Engineer: The target is a DUF7793 domain-containing protein from Arthrobacter, possibly just one domain of it, and the binder is a nanobody.

Target sequence: MVDSAVPIPDETATAADDCVSEPRESHAEVYQDDGHVTIVLPAGEVITGGIAAQAAKEFEGLAGTGFSPLLLELTGVESLTRTARKIFGAARNASAVAVVGSSQVDRVIANFLLGGDLPPCPTRYFSSKSDALNWLRGKAR

Starting nanobody: DVQLQESGGGLVQAGGSLRLSCAASGSISSFHQMGWWRQAPGKEREFVARIFFWGSTNLADSVKGRFTISIDSAENTLALQMNRLKPEDTAVYYCFALSESDYWGQGTQVTVSS

Predicted complex (target, then binder):
Amino acid sequence: MVDSAVPIPDETATAADDCVSEPRESHAEVYQDDGHVTIVLPAGEVITGGIAAQAAKEFEGLAGTGFSPLLLELTGVESLTRTARKIFGAARNASAVAVVGSSQVDRVIANFLLGGDLPPCPTRYFSSKSDALNWLRGKAR
Amino acid sequence: DVQLQESGGGLVQAGGSLRLSCAASGSISSFHQMGWWRQAPGKEREFVARIFFWGSTNLADSVKGRFTISIDSAENTLALQMNRLKPEDTAVYYCFALSESDYWGQGTQVTVSS
């Protein structure tokens, strides 16, 4: 008689705990898509140098030693800092960059981004994701 | 406030080598990017090399194969190894660091004689 089972406390019907999570810092979503990499900047946020640096690091990891077309979605961001612009402009692993927004505010923010030093590749703003993707497919050739 | 201090500049004959160093008053690991820019008399400041916090580097085409950029975390310094120097490399070389602000060193003169 050596077998001892530890009872597992259980199924007291407890209300779901309040999930207290303090987001450390907003970050961009960066992922491999079909034929390009996508960066989605966090809506409602100021895009800081830290967010831009995180996105640049992840993009470079996906592009590897080669080049990749890039879809940059900035729809709904609050603003873009000068440091973030400098980091995006220093990218060297992009074969083309399509910048996507939807509102007039987004276009103003995109113009600020595009008015800085740009990567040495074709870069263009679109107000339609489908147009951006069509353009990127043409540049990937 | 971050202070950057360059050293290692000087006069060297064409074909020679120099190693520039840049000491930072804060931890180098806190920057998104560091690098070197240079300015020759009568010209605009131009990019030479950069290194990102994850170790990736870019070099200007005019210096690829001759210059190497590196970070020494133990010494908290940025370095630029310059080999096969040419008279057109003559310039003031500035250390640069980027966080949420730009920081520039005061510059160090490099002169390459024929």

What is the site like?

Analyst: The target presents G49, G50, A53, A56, K57 and E60 on one helical stretch, and T83, K86, I87 and A90 on another. Its loops add T48, T81, A91 and R92. Numbering runs sequentially along each chain, with no antibody scheme. Nothing here comes from an assay: structures and binding effects are all computed.

Engineer: Does binding survive D102Q, in the nanobody's CDR3, intact?

Analyst: No, it is predicted to weaken sharply. The binder's D102 forms a salt bridge with target K86, and with glutamine there is no reliable pose. Glutamine is polar but neutral, which suggests that the negative charge matters. The starting design remains the incumbent, our best so far.

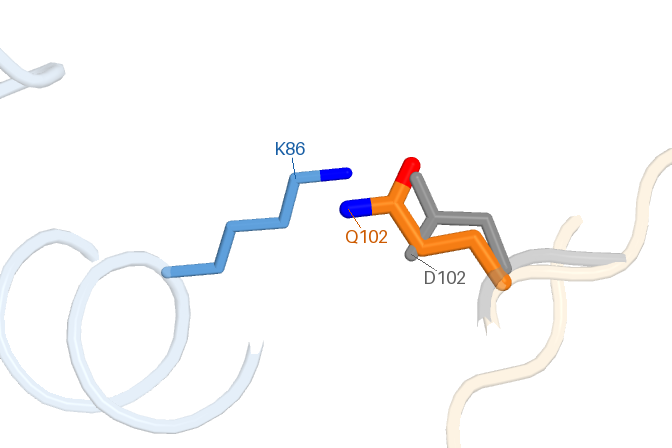
D102Q by target K86, overlaid on the earlier pose, with the old side chain gray, the new one orange and target residues blue. The close-ups each come from a single predicted structure, whose polar contacts are dashed; only those that persist from model to model count as bonds in the text.

Engineer: Does L98I, also in CDR3, reduce binding to the target?

Analyst: Yes, it reduces predicted binding, so the incumbent stays. The binder's L98 rests against target T83, K86 and I87. Isoleucine is just as large but branches nearer the backbone. This design cannot be placed with confidence, so there are no new contacts to explain the loss.

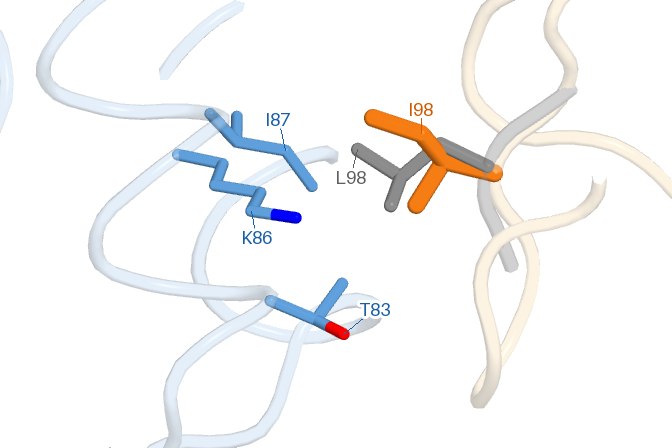
L98I overlaid on the earlier pose, with target T83, K86 and I87.

Engineer: Can you tell me whether E100G improves or worsens binding?

Analyst: It worsens it greatly, by prediction. The side chain of E100, in CDR3, hydrogen-bonds to the backbone of target G49 and G50, while its own backbone bonds to target T83. Glycine has no side chain to reach with and may loosen the loop. No trustworthy pose emerges.

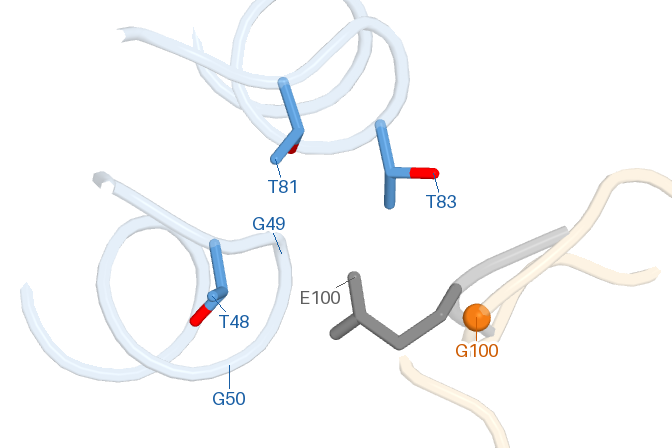
E100G on the earlier pose, with target T48, G49, G50, T81 and T83.

Engineer: Does binding survive E100S intact?

Analyst: No, modelled binding falls steeply, and the pose is uncertain. Serine can form hydrogen bonds, but it is uncharged and probably too short to reach the backbone of target G49 and G50 as glutamate does. The incumbent keeps E100.

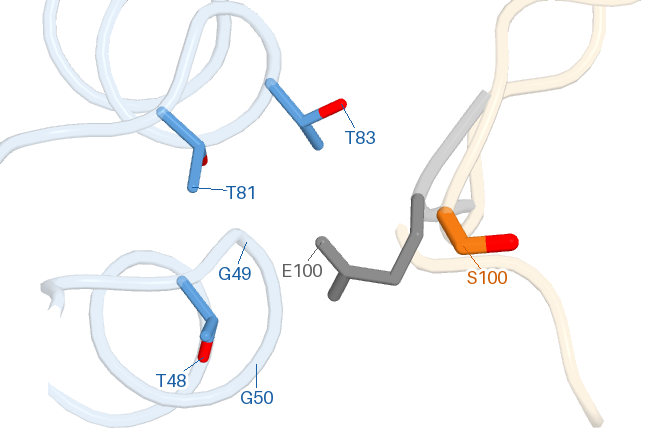
E100S on the earlier pose, near target T48, G49, G50, T81 and T83.

Engineer: Does L98H reduce binding?

Analyst: Yes, the predicted reduction is large, and leucine stays. Histidine puts a polar ring where leucine meets target T83, K86 and I87. The nonpolar parts of those side chains plausibly prefer an aliphatic partner, though there is no dependable pose to confirm it.

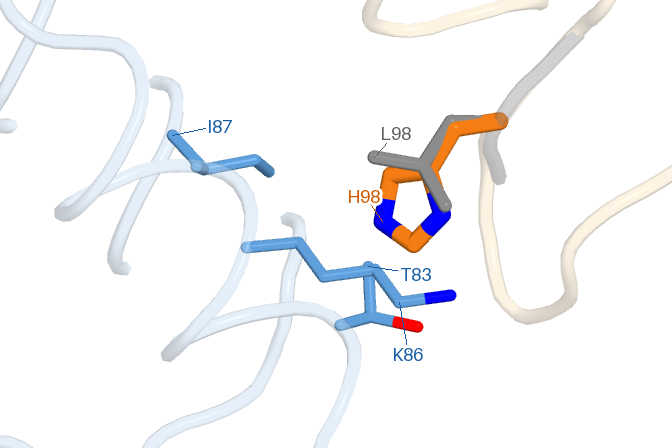
L98H superimposed on the earlier pose, with target T83, K86 and I87.

Engineer: Does D102E improve or worsen binding?

Analyst: It improves predicted binding, and this design becomes the incumbent. Glutamate keeps the salt bridge with target K86 and also packs against that lysine. Its extra methylene seems to supply useful reach. Glutamine has similar length and fares badly, so length apparently helps only with the charge.

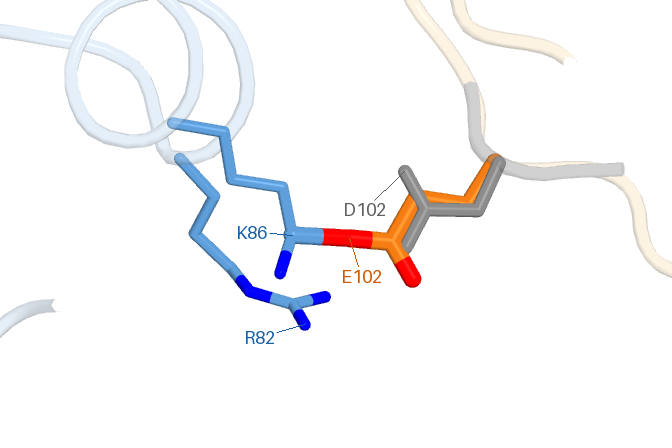
D102E with target R82 and K86.

Engineer: With E102 carried forward, does binding survive H32F+E100D intact?

Analyst: No, it is predicted to weaken, so neither edit is kept. In CDR1, H32 contacts target G49, A53 and I87 and hydrogen-bonds to the G50 backbone. Phenylalanine gives up that bond but extends the packing to target G50 and T83. The binder's D100 keeps its backbone bond to T83 but loses the bonds to G49 and G50, perhaps because aspartate is shorter. The pose shifts, and binder F96 now meets target K86. This design cannot separate the effects of its edits.

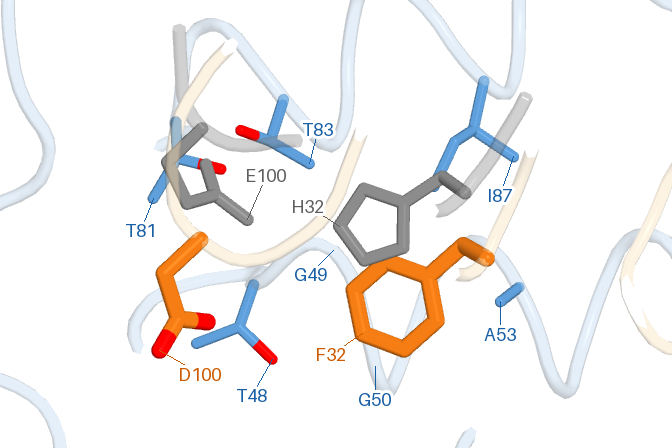
H32F+E100D with target T48, G49, G50, A53, T81, T83 and I87.

Engineer: Does F53Y+E100R reduce binding?

Analyst: Yes, severely in the prediction, and the incumbent stands. F53, in CDR2, lies against target A53 and K57, and tyrosine adds a hydroxyl to that ring. Arginine replaces the binder's hydrogen-bond acceptor by target G49 and G50 with a long, positive donor. The earlier E100 edits make arginine the likelier culprit, but the pose is unresolved and tyrosine's share is unknown.

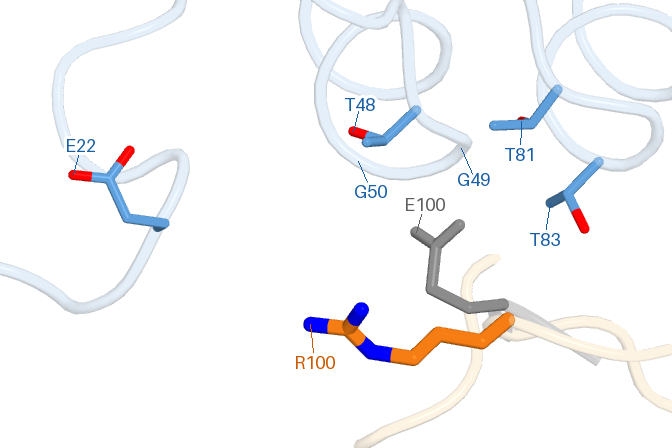
E100R on the earlier pose, with target E22, T48, G49, G50, T81 and T83.

Engineer: Can you tell me whether L98I improves or worsens binding now that the binder has E102?

Analyst: Neither; it looks neutral in the prediction, and the incumbent keeps leucine. Isoleucine touches the same target residues, T83, K86 and I87, although the pose moves and binder E100 loses its backbone bond to T83. The same edit hurts the starting design, so its cost appears to depend on the rest of the loop.

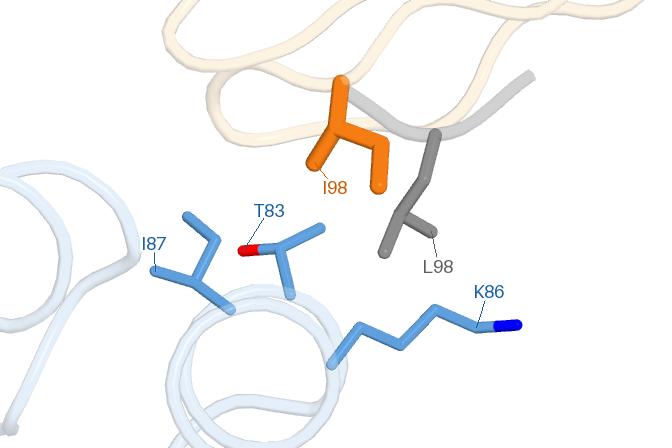
L98I with target T83, K86 and I87.

Engineer: Does binding survive S101L, in CDR3, intact?

Analyst: Yes, it is expected to stay intact, though with no gain the edit is not adopted. Serine only grazes target T83, and so does leucine. A larger hydrophobic side chain presumably earns little where it has so little to lie against.

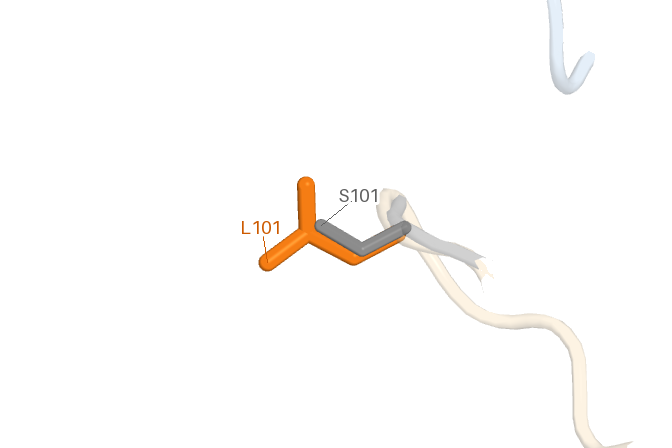
S101L, with no target residue near enough to draw.

Engineer: Does E100N reduce binding?

Analyst: Yes, computed binding drops a long way, so E100 stays. Asparagine can accept hydrogen bonds, yet it yields no credible pose. Bonding to the target backbone around G49 and G50 seems to call for glutamate's length, its charge, or both.

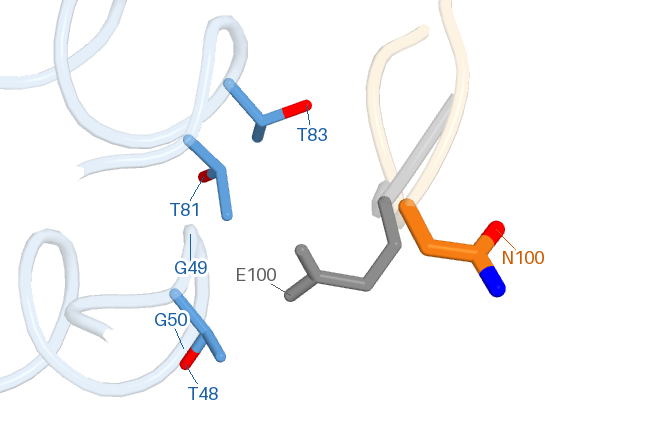
E100N on the earlier pose, beside target T48, G49, G50, T81 and T83.

Engineer: Does Q33L, in CDR1, improve or worsen binding?

Analyst: It improves modelled binding, and L33 joins E102 in the incumbent. Both glutamine and leucine make only glancing contact with target I87, so the contacts do not explain the gain. A nonpolar side chain may suit the surroundings or steady the loop, but that is conjecture.

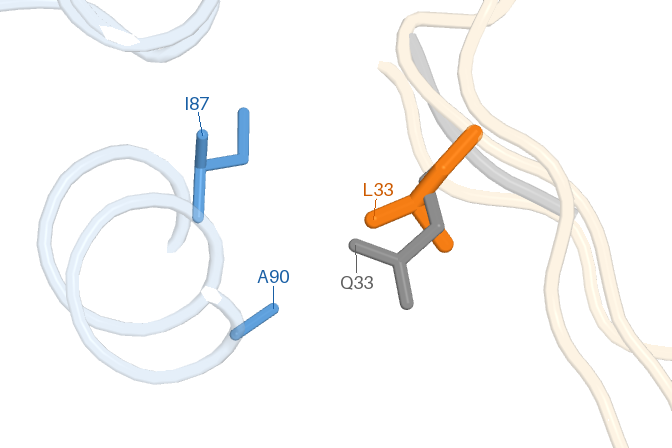
Q33L with target I87 and A90.

Engineer: Does binding survive W54D, in CDR2, intact?

Analyst: No, it is predicted to weaken greatly, and tryptophan stays. The binder's W54 lies on target A56 and K57 and hydrogen-bonds to target E60. Aspartate removes both the broad ring and the donor, and would bring a negative charge near E60. Any of these could contribute, since the design has no reliable placement.

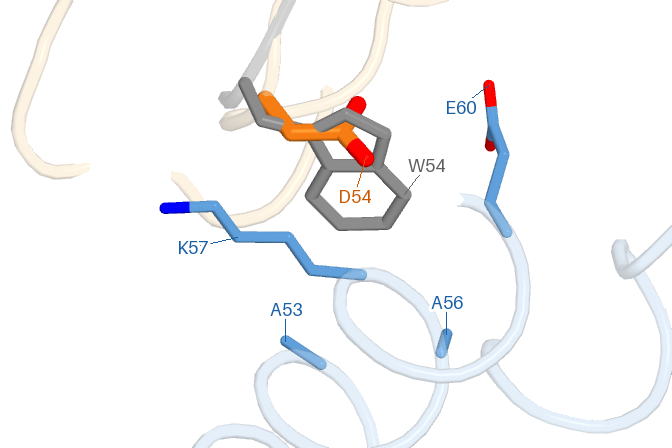
W54D overlaid on the earlier pose, with target A53, A56, K57 and E60.

Engineer: Does S56L+S99R reduce binding?

Analyst: Yes, the expected loss is large, and the incumbent is unchanged. S56, in CDR2, hydrogen-bonds to target E60, whereas leucine merely rests against it. S99, in CDR3, bonds through its backbone to target T83, which arginine hardly reaches. The pose shifts, and binder E100 loses its bonds to the backbone of target G49 and G50. Losing polar contacts in both loops is a plausible cause, but neither edit can be singled out.

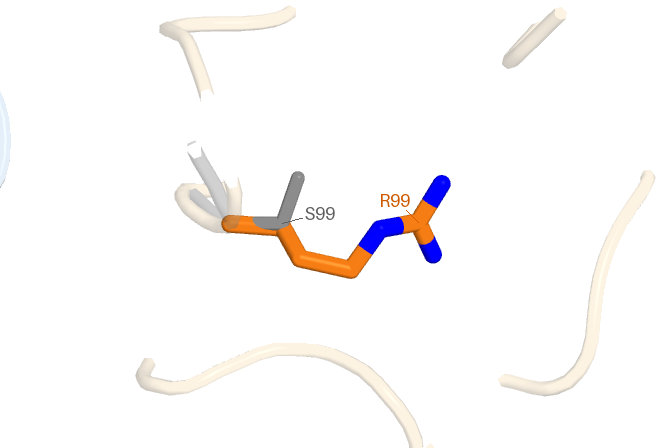
S99R, with no target residue within drawing range.

Engineer: Can you tell me whether H32F+N58H improves or worsens binding?

Analyst: It improves predicted binding, and both edits enter the incumbent. The binder's F32 again trades the hydrogen bond to target G50 for wider packing, over G49, G50, A53, T83 and I87. Such small or largely nonpolar residues should suit a flat ring. In CDR2, N58 only brushes target A90 and R92, while histidine both packs against R92 and hydrogen-bonds to it.

Elsewhere, binder F52 gains contact with target A91, and binder R50 no longer sits near the like charge of target R92. Binder F53 loses contact with target A53, and binder E100 loses its bond to target G50. Neither edit can take the credit alone, though the result points toward E100D as the trouble in H32F+E100D.

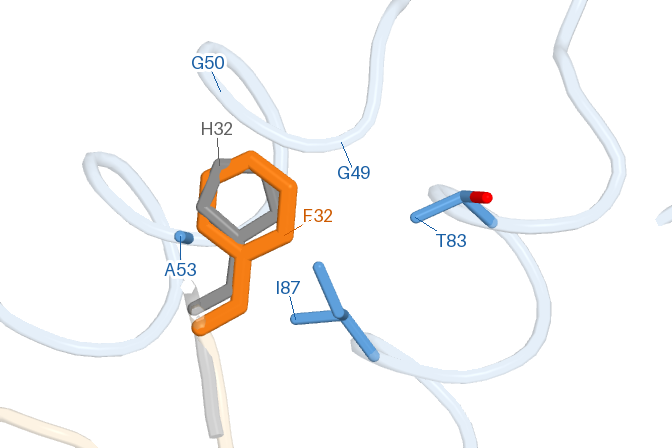
H32F with target G49, G50, A53, T83 and I87.

Engineer: Which design is best overall?

Analyst: The one carrying H32F+Q33L+N58H+D102E. It is predicted to bind far better than the start, and its interface is modelled with confidence.

Final sequence: DVQLQESGGGLVQAGGSLRLSCAASGSISSFFLMGWWRQAPGKEREFVARIFFWGSTHLADSVKGRFTISIDSAENTLALQMNRLKPEDTAVYYCFALSESEYWGQGTQVTVSS

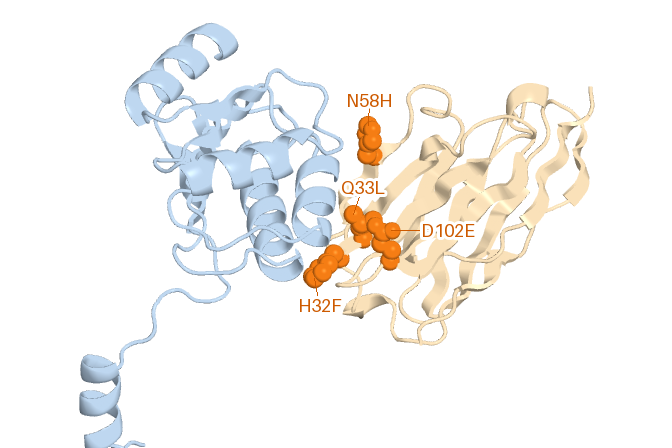
The whole final complex, with the target pale blue, the binder pale orange and the side chains that differ from the start as orange spheres.

Engineer: What does this target want from a binder?

Analyst: In CDR3, the predictions favor glutamate at position 100 to reach the backbone of target G49, and an acid at 102, preferably glutamate, to pair with target K86. They also favor an aliphatic side chain at 98 against target T83 and K86, with leucine the safer choice. The backbone of binder S99 bonds to T83, while position 101 accepts serine or leucine.

The other loops supply mostly aromatic contacts. Binder F32 covers the patch from target G49 to I87, F52 meets target A90 and A91, and F53 meets target K57. Binder W54 lies along the helix and, like binder S56, hydrogen-bonds to target E60. Binder R50 bonds to the backbone of target A90, and H58 engages target R92. F32 and H58 are favored as a pair, and binder L33 is favored for no clear structural reason.

The predictions argue against replacing the binder's E100, neutralizing position 102, putting histidine at 98 or aspartate at 54, and swapping the serines at 56 and 99 together for leucine and arginine.